Sequence Changes in a Nanobody Against the Toxin RelE

The target is the addiction module toxin RelE from Candidatus Kaiserbacteria.

Target sequence: MYSIVSSHRFSRSLKKIQTSGTFSTSAASNFELIVICLKRGQAVLTTRRDHALASDMSAYRECHIKGDLLLVYRRFDSELIIELVDIGTHAQIFG

Starting nanobody (VHH), the first template, numbered sequentially along the chain shown: EVQLVESGGGVVQPGGSLRLSCVASRIIPLIGSIAWYRQTPGNQRDWLATITIEGNRDYADSVKGRFTVSRDNAKNTVYLQMNSLRPEDTALYYCRDVVFGYWGQGTLVTVSS

A model of the two together, with the target as the first chain:
Amino acid sequence: MYSIVSSHRFSRSLKKIQTSGTFSTSAASNFELIVICLKRGQAVLTTRRDHALASDMSAYRECHIKGDLLLVYRRFDSELIIELVDIGTHAQIFG
Amino acid sequence: EVQLVESGGGVVQPGGSLRLSCVASRIIPLIGSIAWYRQTPGNQRDWLATITIEGNRDYADSVKGRFTVSRDNAKNTVYLQMNSLRPEDTALYYCRDVVFGYWGQGTLVTVSS
Repeated sequence: MYSIVSSHRFSRSLKKIQTSGTFSTSAASNFELIVICLKRGQAVLTTRRDHALASDMSAYRECHIKGDLLLVYRRFDSELIIELVDIGTHAQIFG
Repeated sequence: EVQLVESGGGVVQPGGSLRLSCVASRIIPLIGSIAWYRQTPGNQRDWLATITIEGNRDYADSVKGRFTVSRDNAKNTVYLQMNSLRPEDTALYYCRDVVFGYWGQGTLVTVSS
């Protein structure tokens, strides 16, 4: 089972979307389900469109929480760690 | 890494009430399900109640009807209201963040005549 750690960037982004009211309860529920899957080393559901980020971000993965809300994460298999890197819309993460 | 902080424990007579609080200490708000547990010396932690971000609640049979879990998402706080307390409810009470797996340090509840 993997341990979850959060980057400073993730924590700031999450606090922003929670404070602004754009992080719905259904999005929070979906996020919890995604993290549970990651902790168990299970495949993220195909409806989450999980994939490796292209080009200079190839160590990172993104998956969809709800609509255009994304989770960016990394997996460290030898340490059994999932790092939550960022959360937000594509523009918020990559813009 | 993130610590949860329980509070509200104390000494109370049988039949009394206490309200426990669980607050994230600084870094990540409470965005997922939060569960309450209790532990007596030499025993495993027993699950008591869980509340989801949406407010759905589930209880162990041993506390159903006496304990109520609630949350105030604006204050980033989860509560455990404990009524009709009995001596067997004496324990160290913990909250746990289901998403990140964090535990608090615990708050002691003593029910004694």

All structures and binding effects described here are predicted by computation; none has been measured in the laboratory.

1. The first design carries two mutations, L to D at position 30 in CDR1 and I to V at position 53 in CDR2. The template has no confidently modelled placement on the target, so what L30 and I53 touch is unknown. The likely effect of the pair is that predicted binding gets weaker, and the template is kept. The new residues are not placed confidently either. The change at position 30 is the more drastic, replacing a nonpolar side chain with a negative charge, but the two effects cannot be separated.

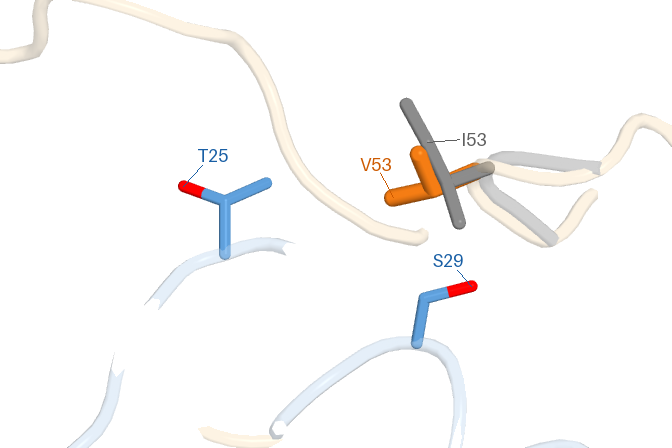
The mutation I53V, with the old side chain in gray, the new one in orange and target residues T25 and S29 in blue; the old binder is laid onto the new pose. In every panel, a dashed line is a polar contact in that particular model; only those that persist from model to model count as bonds in the text.

2. The second design combines S to D at position 33 in CDR1 with I to S at position 53 in CDR2. Neither S33 nor I53 has a contact that can be assigned with confidence. If both mutations are made, the binder is predicted to bind the target worse, and the template stays unchanged. The new residues remain without a reliable placement. One adds a negative charge and the other removes nonpolar bulk; either could be responsible.

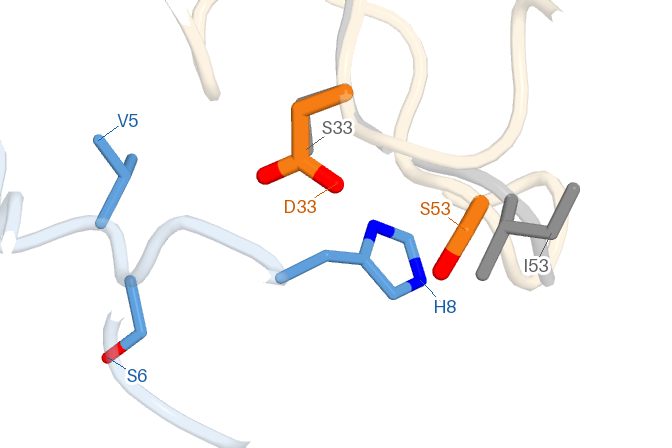
The mutations I53S and S33D, with target residues V5, S6 and H8 drawn; the old binder is laid onto the new pose.

3. A single mutation follows in CDR3, V to E at position 99. The contacts of V99 in the template are not known with confidence. The predicted binding outcome for V99E, with the template as the point of comparison, is a loss, and V99 is retained. E99 has no dependable placement. Since this mutation stands alone, the loss belongs to it, and a plausible reason is that a charged side chain suits this position less well than a small nonpolar one.

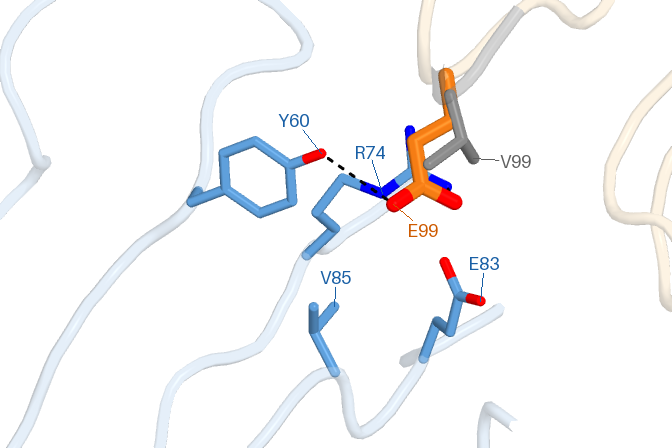
The mutation V99E, with target residues Y60, R74, E83 and V85 drawn; the old binder is laid onto the new pose.

4. The next design changes I to Q at position 31 in CDR1. What I31 touches is again uncertain. I31Q in the binder is expected to lower affinity for the target, so the template keeps I31. The model gives no trustworthy contacts for Q31. Glutamine is polar where isoleucine is nonpolar, and that lost hydrophobic character may account for the result.

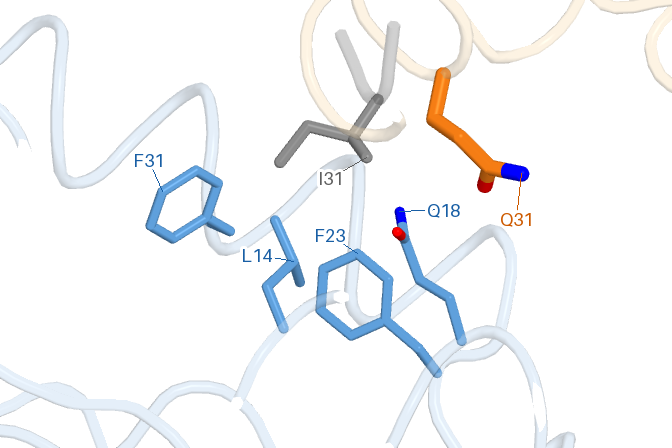
The mutation I31Q, with target residues L14, Q18, F23 and F31 drawn.

5. Two arginines enter CDR1 together, L to R at position 30 and G to R at position 32. Neither L30 nor G32 has an established contact. The likely effect of the two mutations is that predicted binding gets weaker, and neither is carried forward. The arginines are not confidently placed. They add both bulk and positive charge, which may be unwelcome here, though the design does not show which position matters more.

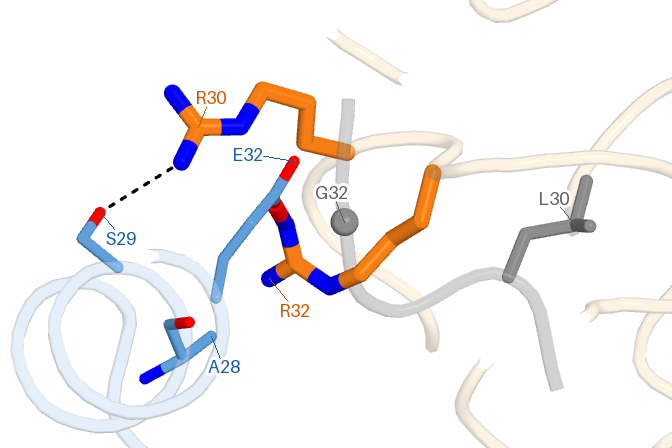
The mutations G32R and L30R, with target residues A28, S29 and E32 drawn.

6. This design joins P to Y at position 29 in CDR1 with F to G at position 100 in CDR3. The contacts of P29 and F100 are not confidently known. If these mutations are made, the binder is predicted to bind the target worse, and the template is left as it is. The new residues have no reliable contacts. Glycine removes the whole aromatic side chain at position 100, a likely contributor, but the tyrosine at position 29 cannot be excluded.

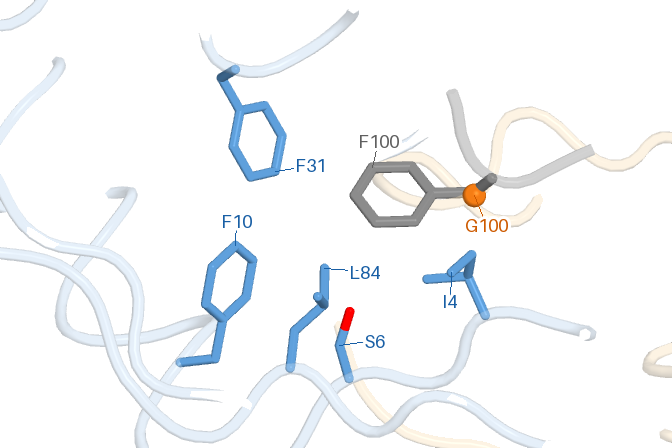
The mutation F100G, with target residues I4, S6, F10, F31 and L84 drawn.

7. Position 53 in CDR2 is changed alone, I to Q. The template offers no certain contact for I53. The predicted binding outcome for I53Q, with the template as the point of comparison, is a loss, and I53 remains. Q53 is not placed with confidence. The side chain stays sizeable but becomes polar, so polarity is the likelier problem.

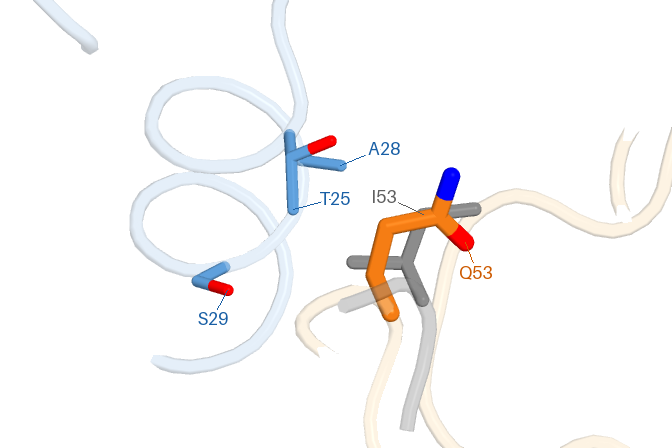
The mutation I53Q, with target residues T25, A28 and S29 drawn.

8. CDR1 is changed at two positions, L to Q at position 30 and S to M at position 33. Contacts for L30 and S33 are still unresolved. This pair in the binder is expected to lower affinity for the target, and the template is kept. No dependable contacts appear for Q30 or M33. The mutations reverse the polarity at both positions, one becoming polar and the other nonpolar, and their contributions cannot be told apart.

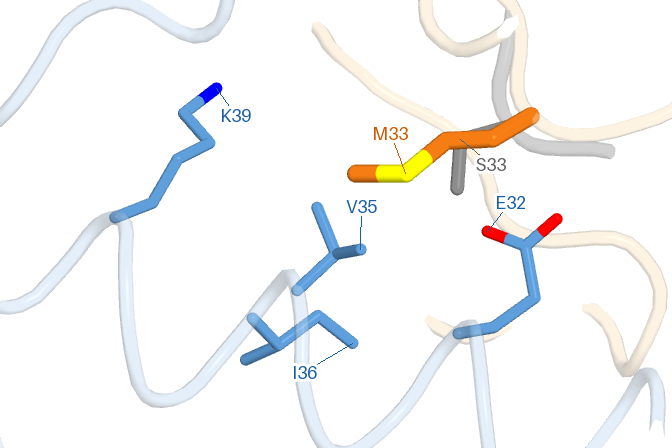
The mutation S33M, with target residues E32, V35, I36 and K39 drawn; the old binder is laid onto the new pose.

9. Two more CDR1 mutations are made together, P to R at position 29 and I to P at position 31. The old residues have no confidently modelled contacts. The likely effect of the pair is that predicted binding gets stronger, and R29 and P31 both enter the template. The backbone of R29 now hydrogen-bonds to target Q18, while P31 rests against target F23 and F31. A compact nonpolar proline plausibly suits these two aromatic rings, but the gain belongs to the pair.

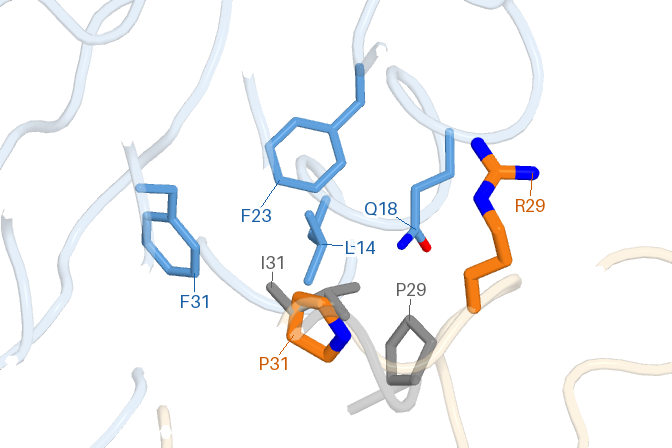
The mutations I31P and P29R, with target residues L14, Q18, F23 and F31 drawn.

10. From this new template, P changes to M at position 31 in CDR1 and E to N at position 54 in CDR2. P31 lies against target F23 and F31; E54 touches T25 and hydrogen-bonds to S29. If both mutations are made, the binder is predicted to bind the target worse, so P31 and E54 stay. Neither new residue is placed reliably. Methionine is also nonpolar, so hydrophobicity alone does not explain the result; asparagine's shorter, uncharged side chain may also replace glutamate poorly.

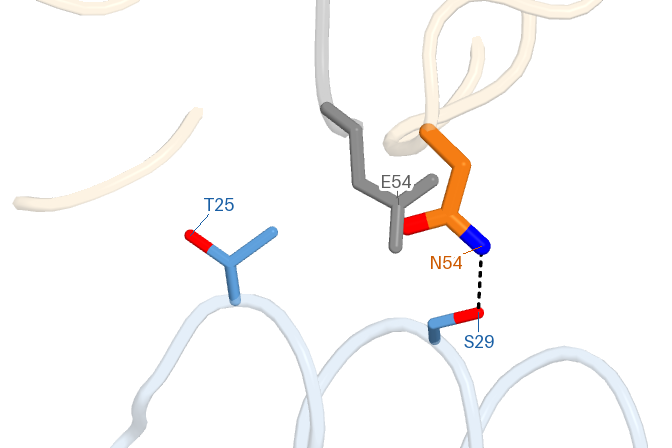
The mutation E54N, with target residues T25 and S29 drawn.

11. Two CDR1 residues change, I to S at position 27 and S to N at position 33. I27 makes only slight contact with target L14, K15 and Q18, whereas S33 hydrogen-bonds to target E32 through both its backbone and its side chain. The predicted binding outcome for the pair, with the template as the point of comparison, is a large loss, and neither mutation is kept. The contacts of S27 and N33 are uncertain. Asparagine is polar too, but larger, and may fit less well beside E32; the share due to I27S is unknown.

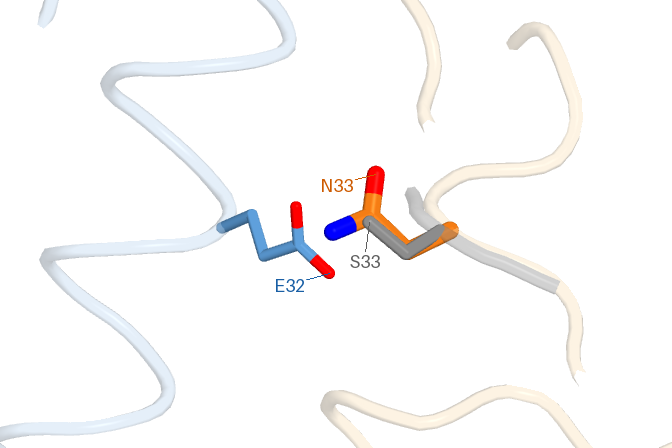
The mutation S33N, with target residue E32 drawn; the variant is laid onto the template's pose.

12. R29 in CDR1 is now tested alone, R to S. Its backbone hydrogen-bonds to target Q18. R29S in the binder is expected to lower affinity for the target by a large margin, and the arginine stays. S29 has no confident contacts. Because serine also has a backbone able to hydrogen-bond, the arginine side chain itself may matter, although the listed contacts do not show how.

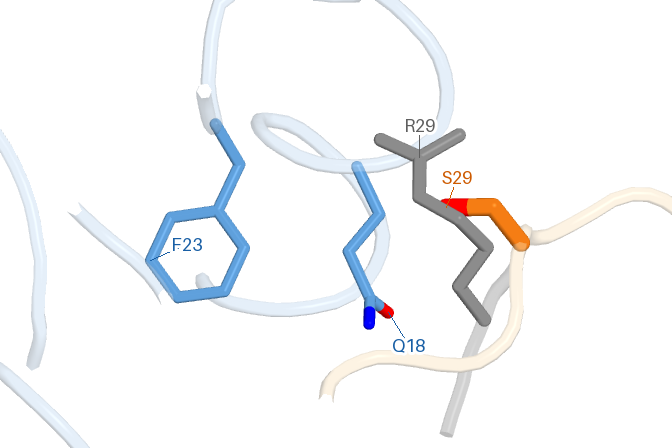
The mutation R29S, with target residues Q18 and F23 drawn.

13. This design pairs I to D at position 28 with G to S at position 32, both in CDR1. I28 lies against target K15 and Q18 and its backbone hydrogen-bonds to Q18; G32 only grazes E32. The likely effect of the pair is that predicted binding gets much weaker, and the template is unchanged. The new residues are not confidently placed. Losing the nonpolar side chain at position 28 is a plausible cause, even with positively charged K15 nearby, but G32S may contribute.

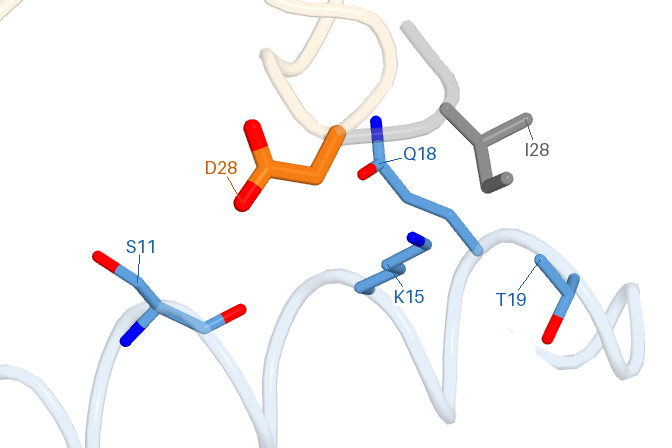
The mutation I28D, with target residues S11, K15, Q18 and T19 drawn.

14. R changes to L at position 26 in CDR1 and V to Y at position 99 in CDR3. R26 has only a marginal contact with target K15. V99 nestles against F31, E32 and V35, and its backbone hydrogen-bonds to K39. If these mutations are made, the binder is predicted to bind the target much worse, and both old residues stay. L26 and Y99 lack dependable contacts. Tyrosine is far bulkier than valine and may not fit the same space, though R26L is not ruled out.

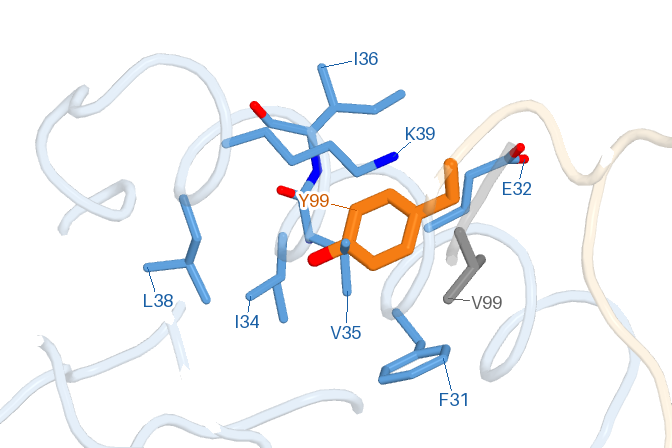
The mutation V99Y, with target residues F31, E32, I34, V35, I36, L38 and K39 drawn; the variant is laid onto the template's pose.

15. The next pair is I to V at position 53 in CDR2 and G to D at position 101 in CDR3. I53 touches target T25, A28 and S29, and G101 is barely in contact with K39. The predicted binding outcome for the pair, with the template as the point of comparison, is a gain, and V53 and D101 are carried forward. V53 keeps A28 and S29, while D101 forms a salt bridge with K39. Elsewhere, E54 gains contact with S29 and F100 with F31, while P31 loses F31 and V98 loses E32. The new pairing of opposite charges is a likely contributor, not a proven one.

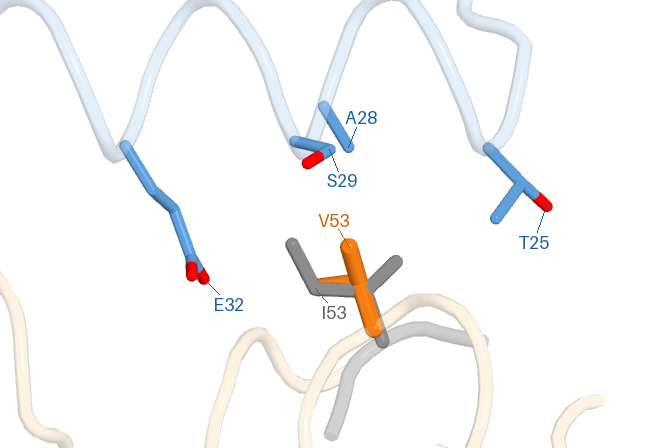
The mutation I53V, with target residues T25, A28, S29 and E32 drawn.

16. L30 in CDR1 changes alone to Y. The leucine does little more than brush target Q18. L30Y in the binder is expected to leave affinity for the target about the same, and the template keeps L30. Y30 nevertheless reaches Q18, F23, A28, F31 and E32, with a backbone hydrogen bond to Q18 and a side-chain one to E32. The contacts do not explain why so many additions bring no predicted gain.

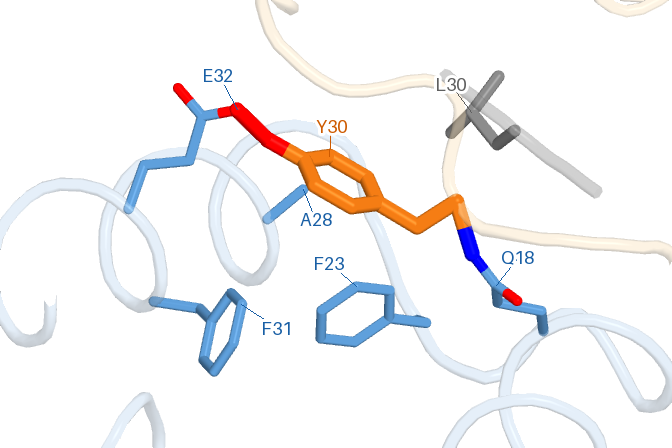
The mutation L30Y, with target residues Q18, F23, A28, F31 and E32 drawn.

17. In CDR3, V changes to N at position 98. The backbone of V98 hydrogen-bonds to target K39. The likely effect of V98N is that predicted binding gets much stronger, and N98 joins the template. The backbone bond to K39 is preserved. P31 regains contact with F31, while E54 loses its contact with S29 and F100 its contact with F31. The mutation acts alone, so the gain is its own, but these mixed contact changes do not account for its size.

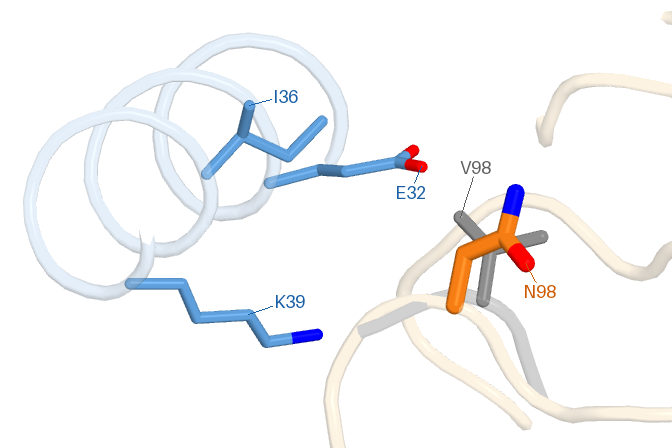
The mutation V98N, with target residues E32, I36 and K39 drawn.

18. F changes to Y at position 100 in CDR3. F100 lies against target F10 and L84. If F100Y is made, the binder is predicted to bind the target worse, and the phenylalanine remains. Y100 keeps F10 but loses L84, and V53 loses S29. The added hydroxyl group may be poorly suited to these nonpolar neighbors.

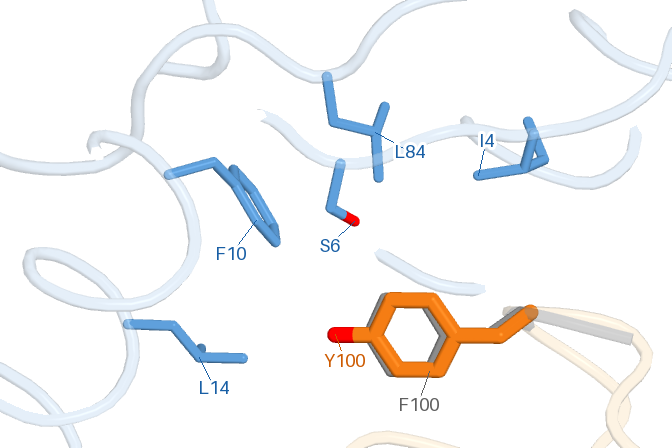
The mutation F100Y, with target residues I4, S6, F10, L14 and L84 drawn.

The best design overall is the template with V98N. It carries P29R, I31P, I53V, V98N and G101D, and its predicted binding is far stronger than that of the starting nanobody.

Best design: EVQLVESGGGVVQPGGSLRLSCVASRIIRLPGSIAWYRQTPGNQRDWLATITVEGNRDYADSVKGRFTVSRDNAKNTVYLQMNSLRPEDTALYYCRDNVFDYWGQGTLVTVSS

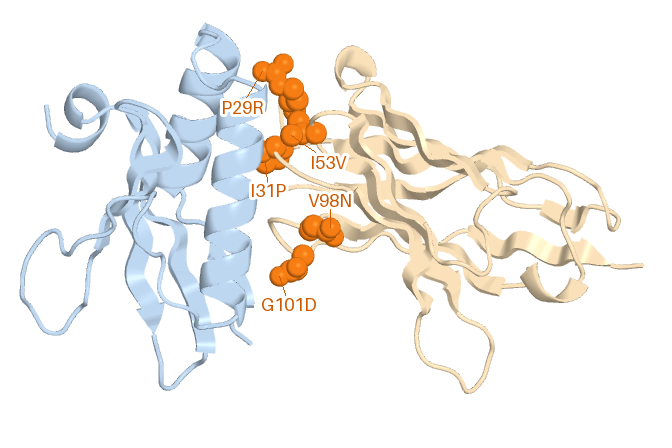
The whole complex of the best design, with the target in pale blue, the binder in pale orange and the side chains that differ from the start shown as orange spheres.

The predictions favor a binder that meets the helical face of RelE with mainly compact or nonpolar side chains and a few well-placed polar ones. In CDR1, isoleucine at position 28 suits K15 and Q18, and proline at position 31 suits F23 and F31. Arginine is favored at position 29, where serine alone costs much predicted affinity. Serine at position 33 serves E32; aspartate, methionine and asparagine all appear in weaker designs, though always beside another mutation. Position 30 seems tolerant of tyrosine, without benefit.

In CDR2, a nonpolar residue at position 53 suits T25, A28 and S29. Glutamine alone is unfavorable there, while valine appears in both a weaker and a stronger pair, so its own effect is open. Glutamate at position 54 is worth keeping for its hydrogen bond to S29, though its replacement was not tested alone.

In CDR3, the predictions favor asparagine at position 98, small nonpolar valine at position 99 against F31, E32 and V35, and phenylalanine at position 100 against F10 and L84. Aspartate at position 101 offers K39 an opposite charge, with its separate contribution unproven. The changes to avoid are a negative charge at position 99 and an added hydroxyl at position 100; bulk at position 99 and loss of the nonpolar side chain at position 28 are also suspect, but less certainly, because those mutations came in pairs.